# Reshaping a minibinder for chorismate lyase

The target is bacterial chorismate lyase.

Target sequence: MKLKQKSSWITYKEMMNKVKNDSVKSWLTENGPITKRISANEDFELSLIRDEIDKVDEMDKKYLDNEVGDIKVREVILLGNKIPKVYAKSLIPVNTIENGFSKLGSLGTKPLGDILFEKNIFNKIEVIYSTFSDEISIFWGRKTKYLVKSLPFSVMEIFLIEE

Starting binder: MAKRPPPQLFSEGVIQRDRDGRPLYRYRALAHENRDDNTWTAFIVRTDVAGNESPREITVTVASDDPDEAIREAEAAVLAAIKAMM

In silico complex, binder last:
């Protein structure tokens, strides 16, 4: 059983009008590293689900500037005090690794968010928002498009916090 | 060539109710297959009526080589672990 996207991707303004829970809104609008937010008051842990080249659907390829090459798919669970807080899925074209920033291809268990804030080389282009459900609960998530040396990658985060 | 994505489980519900049908304990569980072995990692959280969260991590060894049977075996082990937290 899996979380399924239940709504289309919407803008920040539309999201701000729809989200009722201030805590959920605070996570959705977090501009700093999610890792640092969790570790401020909790024991942070990352569980790596996968980090491998895989097939990506046409909508995701289009979001990545119509990428035609291989794409690395990275999925993690971010935990605080052993409680899952965030499911994150990153789509990183091999071209972006090779010609943008090679550390994106060698993260291991290091959180991607920490890398994004180590250097001032990443441009955040867009953040879009959606809802995800297991048919019992509704969770909010966001997808962020980044550029490094004008080459794209994306990070999707589902916040496992009740709406 | 990339392998199939590791299967994942997301499950939630009520573990126990009082005689009036009110929830006493709720759970949420996230589990995923570990690449290239016969185990799953599951993160389970029990929540009581006061909102206190009790986390538990388990590793499940699955016997089946069939992917669909392995998922069912892992789910059964997760549910058993949840009941043990009552």
């Amino acid at each position: 059983m899996k979380l399924k996207q239940k709504s289309s991707w919407i803008t920040y303004k539309e999201m701000m009008n729809k989200v009722k829970n201030d805590s959920v809104k605070s996570w959705l609008t977090e501009n700093g590293p999610i890792t640092k937010r969790i570790s401020a008051n909790e024991d942070f842990e990352l569980s790596l689900i996968r980090d491998e080249i895989d097939k990506v659907d046409e909508m995701d390829k289009k979001y990545l500037d119509n990428e035609v090459g291989d794409i690395k798919v990275r999925e993690v669970i971010l935990l605080g005090n052993k409680i899952p807080k965030v499911y994150a899925k990153s789509l990183i074209p091999v071209n972006t690794i090779e010609n943008g920033f090679s550390k994106l291809g060698s993260l291991g268990t290091k959180p991607l968010g920490d890398i994004l804030f180590e250097k001032n080389i990443f441009n955040k282009i867009e953040v879009i928002y959606s809802t995800f459900s297991d048919e019992i609960s509704i969770f909010w998530g966001r997808k962020t498009k980044y550029l490094v040396k004008s080459l794209p990658f994306s990070v999707m985060e589902i916040f496992l916090i009740e709406e | 060539m990339a392998k199939r994505p590791p299967p994942q489980l997301f499950s939630e519900g009520v573990i126990q109710r009082d005689r009036d049908g009110r929830p006493l304990y709720r759970y949420r569980a996230l589990a995923h297959e570990n690449r290239d072995d016969n185990t799953w990692t599951a993160f389970i959280v029990r929540t009581d009526v006061a909102g206190n969260e009790s986390p538990r991590e388990i590793t499940v060894t699955v016997a089946s080589d069939d992917p669909d049977e392995a998922i069912r075996e892992a789910e059964a082990a997760v549910l058993a672990a949840i009941k043990a937290m009552m």

Every structure and binding outcome described here is a computer prediction, not a measurement.

## The binder's third and fourth strands

The binder's V45 rests against the target's I83, and its E57 sits near the target's E45, another negative charge. What happens with V45A and E57T together?

Prediction: The modelled interface deteriorates sharply, leaving no reliable docking position. Threonine should ease the charge repulsion, so lost hydrophobic contact with I83 is the likelier culprit, though the two replacements are not tested separately.

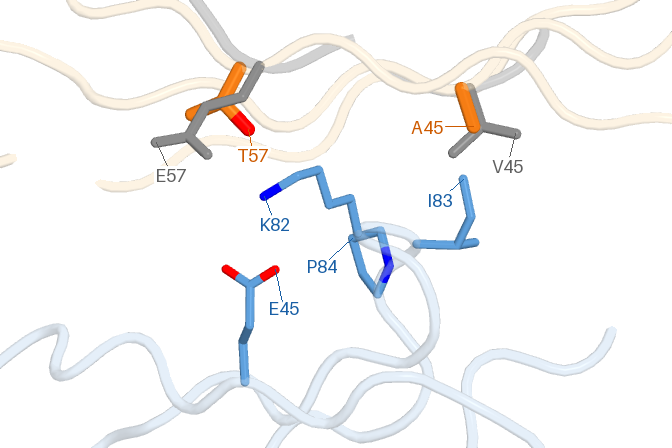
V45A and E57T beside the target's E45, K82, I83 and P84, with old side chains in gray, new ones in orange and target residues in blue. These views use one predicted model apiece and draw its polar contacts as dashes; the discussion ignores those that don't recur across predictions.

On the third strand, the binder's F43 nestles among the target's S47, I77, L79 and P84. What does F43Y, which adds a hydroxyl, do?

Prediction: This mutant is predicted to bind far more weakly and cannot be placed with confidence. The mostly nonpolar patch may offer the hydroxyl neither room nor a well-placed hydrogen-bond partner.

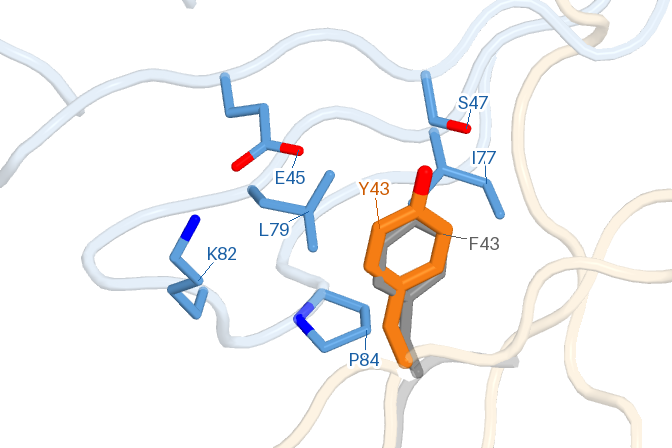
F43Y overlaid on the earlier pose, with target residues including S47, I77, L79 and P84.

The binder's E53, on the fourth strand, leans on the target's I83, while the binder's E75, in the helix, makes no lasting contact. How do E53T and E75R fare?

Prediction: The modelled interface improves, and this mutant becomes the running best. T53 still meets I83, R75 grazes the target's M1, and the binder's P7 gains contact with the target's I49. Threonine suits strands and may be a better neighbor for isoleucine than charged glutamate, but either replacement could be responsible.

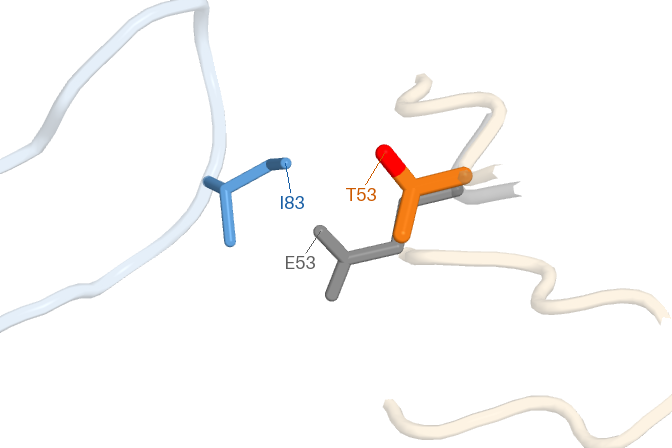
E53T next to the target's I83.

## The first two strands and the loops

In the running best, the binder's first-strand E12 brushes the target's I136, and its second-strand R26 forms a salt bridge with the target's E162. What comes of E12P with R26Y?

Prediction: Much weaker binding is expected. P12 only skims the target's E135, and Y26 has no steady partner. A new salt bridge from the binder's R75 to E135 does not compensate. Losing the E162 bridge could be to blame, as could proline, which lacks the backbone NH that strands use to pair.

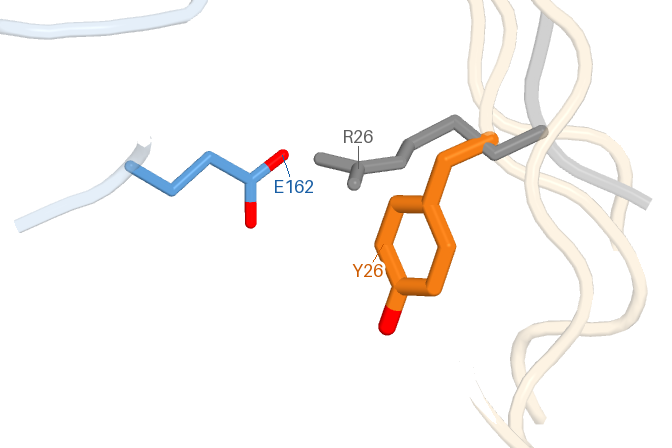
R26Y and the target's E162.

The binder's K3, in the opening loop, lightly contacts the target's K55. What is the effect of K3P?

Prediction: The modelled interface deteriorates severely, and no dependable complex emerges. So faint a contact does not explain this; proline may restrict the shapes the loop can take.

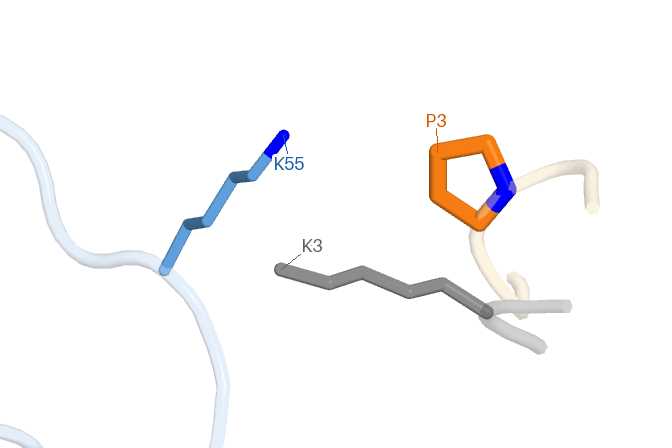
K3P superimposed on the earlier pose, near the target's K55.

In another loop, the binder's R35 makes a salt bridge to the target's E52. How does R35F compare?

Prediction: It is predicted to bind far more weakly, with no clear position on the target. Phenylalanine cannot pair with a carboxylate, so the loop probably loses an anchor.

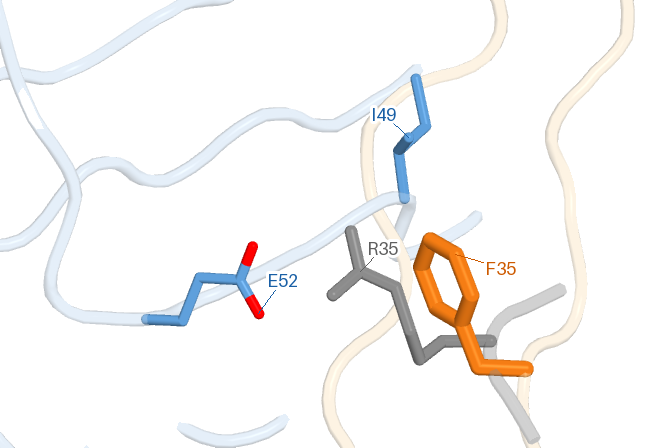
R35F placed on the earlier pose, with the target's I49 and E52.

## The sheet's face and the helix

The binder's F10, on the first strand, and R75, in the helix, both just reach the target's M1. What follows from F10V and R75G?

Prediction: The modelled interface deteriorates greatly, and the binder's placement becomes uncertain. The light contacts say little about why. Valine removes aromatic bulk and glycine tends to loosen helices, so either might unsettle the binder.

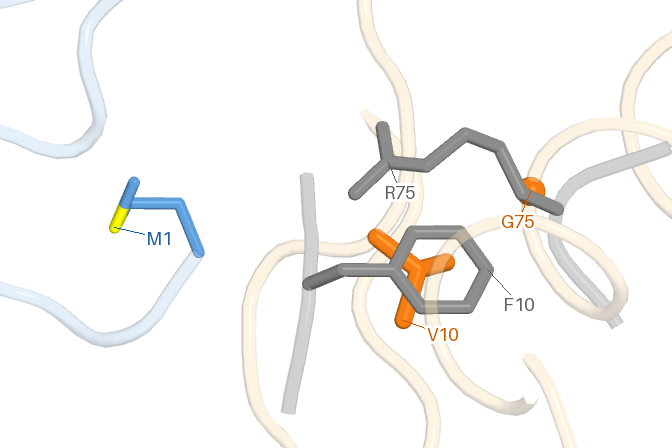
F10V and R75G overlaid on the earlier pose, beside the target's M1.

What if the binder instead takes F10L and V45W, changing the residues that graze the target's M1 and rest on its I83, respectively?

Prediction: Computed binding is much weaker, with no trustworthy pose. Tryptophan may crowd the surface around I83. Mutants with a smaller or a larger residue at 45 both do badly, suggesting that valine fits well, but each carries a second replacement.

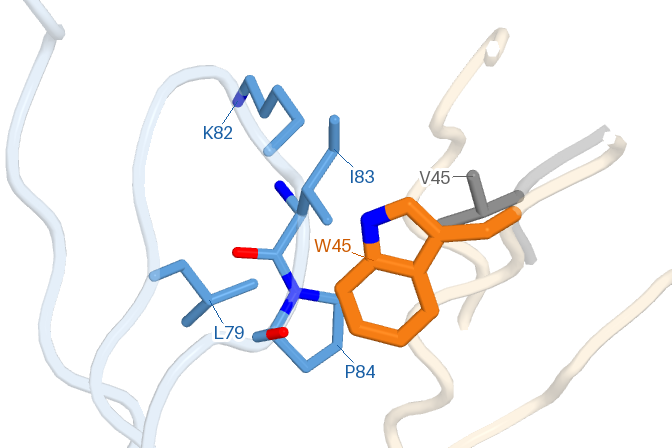
V45W on the earlier pose, among the target's L79, K82, I83 and P84.

Back at the target's S47, I77, L79 and P84, what happens when the binder ring covering them changes through F43H?

Prediction: The modelled interface deteriorates drastically, and no convincing arrangement is found. Histidine is smaller than phenylalanine and tyrosine larger, but both are more polar, so this patch seems to prefer a nonpolar ring.

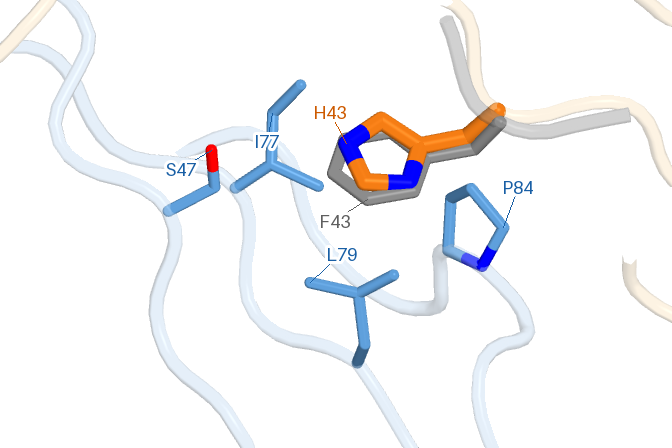
F43H superimposed on the earlier pose, with the target's S47, I77, L79 and P84.

The binder's I71 lies in the helix, with no persistent target contact. What does I71E bring?

Prediction: The mutant is predicted to bind more tightly, so I71E joins the running best. E71 makes only glancing contact with the target's M1. It might favor the positive amino terminus there, or tolerate solvent better than isoleucine, but the contacts leave the cause open.

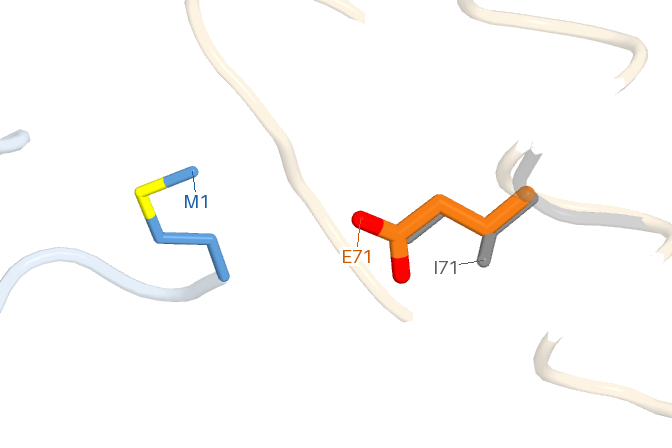
I71E near the target's M1.

## The binder's arginines

The binder's R35 still pairs with the target's E52. How does R35K, which keeps the positive charge, perform?

Prediction: The modelled interface deteriorates, though less dramatically than with phenylalanine. K35 retains the salt bridge, so charge appears to be only part of the requirement. Arginine's longer reach and flat, forked tip may engage the carboxylate better.

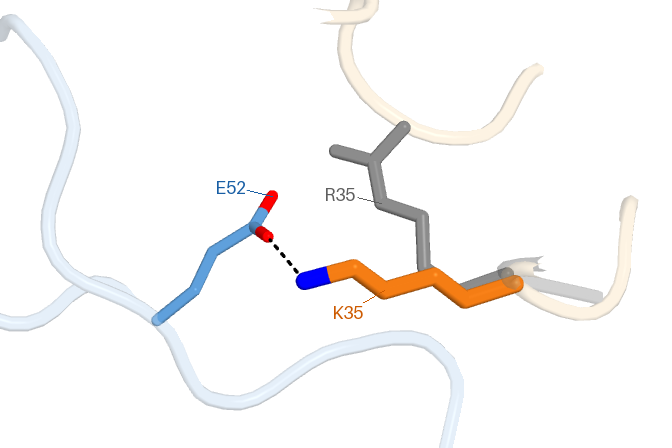
R35K with the target's E52.

On the second strand, the binder's R28 lies against the target's I136, hydrogen-bonds to its S137 and forms a salt bridge with its E162. What does R28T do?

Prediction: Binding is expected to be far weaker. T28 holds no steady contact, and the binder shifts, separating its P7 from the target's I49 and its R35 from the target's E52. Short, neutral threonine probably cannot replace an arginine that helps orient the whole binder.

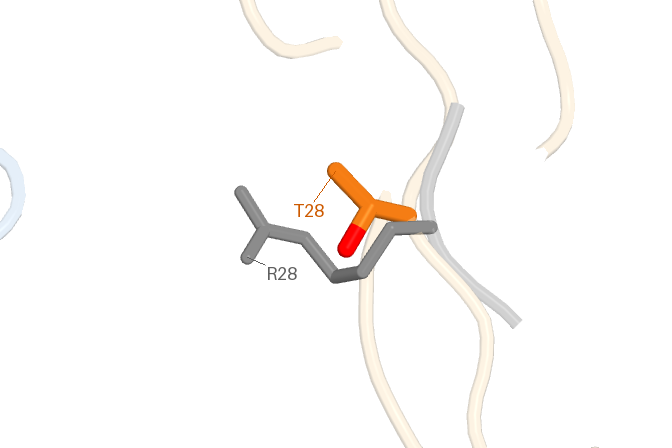
R28T with the old binder overlaid on the new pose and no target residues drawn.

Its neighbor on the binder, R26, also bridges to the target's E162. What about R26H, on its own?

Prediction: The modelled interface deteriorates steeply, with no well-defined complex. Histidine, like the tyrosine tried earlier, lacks a dependable positive charge, which points to the E162 salt bridge as important.

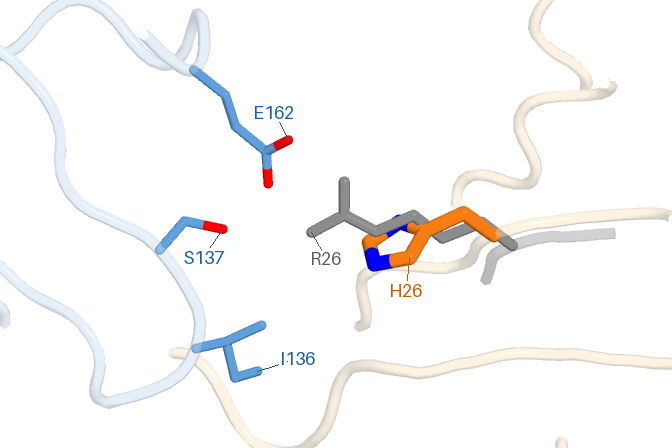
R26H on the earlier pose, with the target's I136, S137 and E162.

## Around the target's I77 and I136

The binder's L30, on the second strand, fits against the target's I77 and P84. How does L30V turn out?

Prediction: This mutant is predicted to bind much more weakly. V30 keeps P84 but no longer reaches I77, and the binder's R28 loses its packing against the target's I136. Valine is hydrophobic too, but apparently too short for this spot.

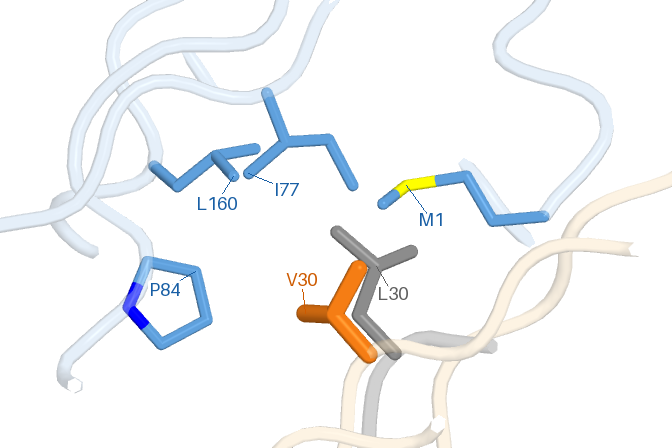
L30V with the target's M1, I77, P84 and L160.

The binder's G13, on the first strand, has only a faint contact with the target's I136. What changes with G13S?

Prediction: The modelled interface improves, and the replacement is kept. S13 now sits against I136, while the binder's R28 gives up its own packing there, so that loss alone seems tolerable. Serine may fill a small gap and steady the strand better than flexible glycine.

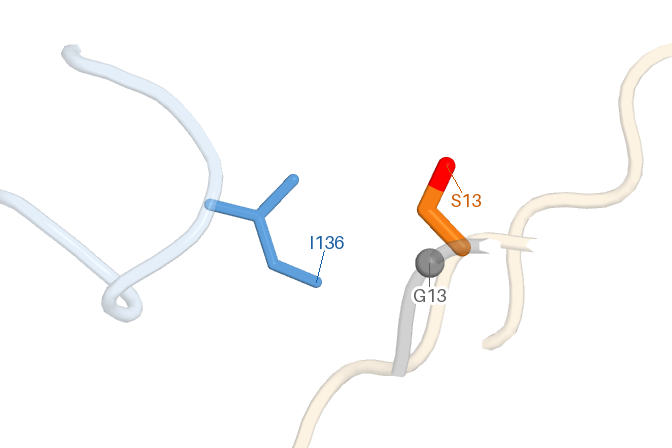
G13S beside the target's I136.

## The whole interface

The best design overall carries G13S, E53T, I71E and E75R, and is predicted to bind far more tightly than the starting binder, with a confidently modelled interface.

Final binder: MAKRPPPQLFSESVIQRDRDGRPLYRYRALAHENRDDNTWTAFIVRTDVAGNTSPREITVTVASDDPDEAEREARAAVLAAIKAMM

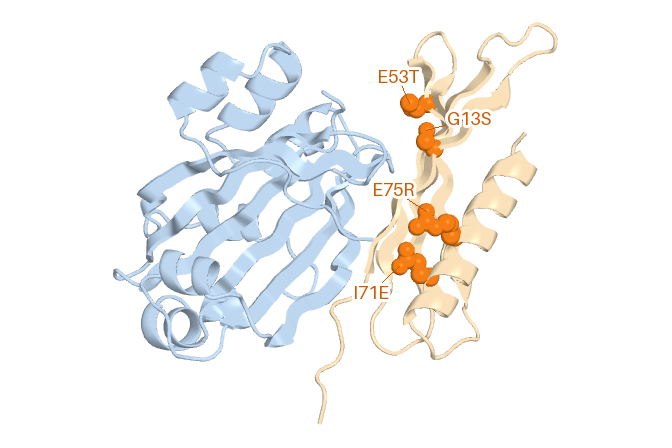
The final complex, with the target in pale blue, the binder in pale orange and side chains that differ from the start as orange spheres.

Against this target, the predictions favor a closely fitted nonpolar center on the binder: phenylalanine at 43 and leucine at 30 over the target's I77, L79 and P84, and probably valine at 45 against its I83. Around that center they favor binder arginines facing target acids. In the final model, R26 pairs with E162, R28 with D134 and E162, and R35 with E52.

The modelled gains come from outside these anchors: serine at binder position 13 against the target's I136, glutamate at 71, and threonine at 53 together with arginine at 75. The predictions argue against polar rings at 43, a shorter side chain at 30, proline at 3, and replacing the three anchoring arginines, even with lysine in the case of R35.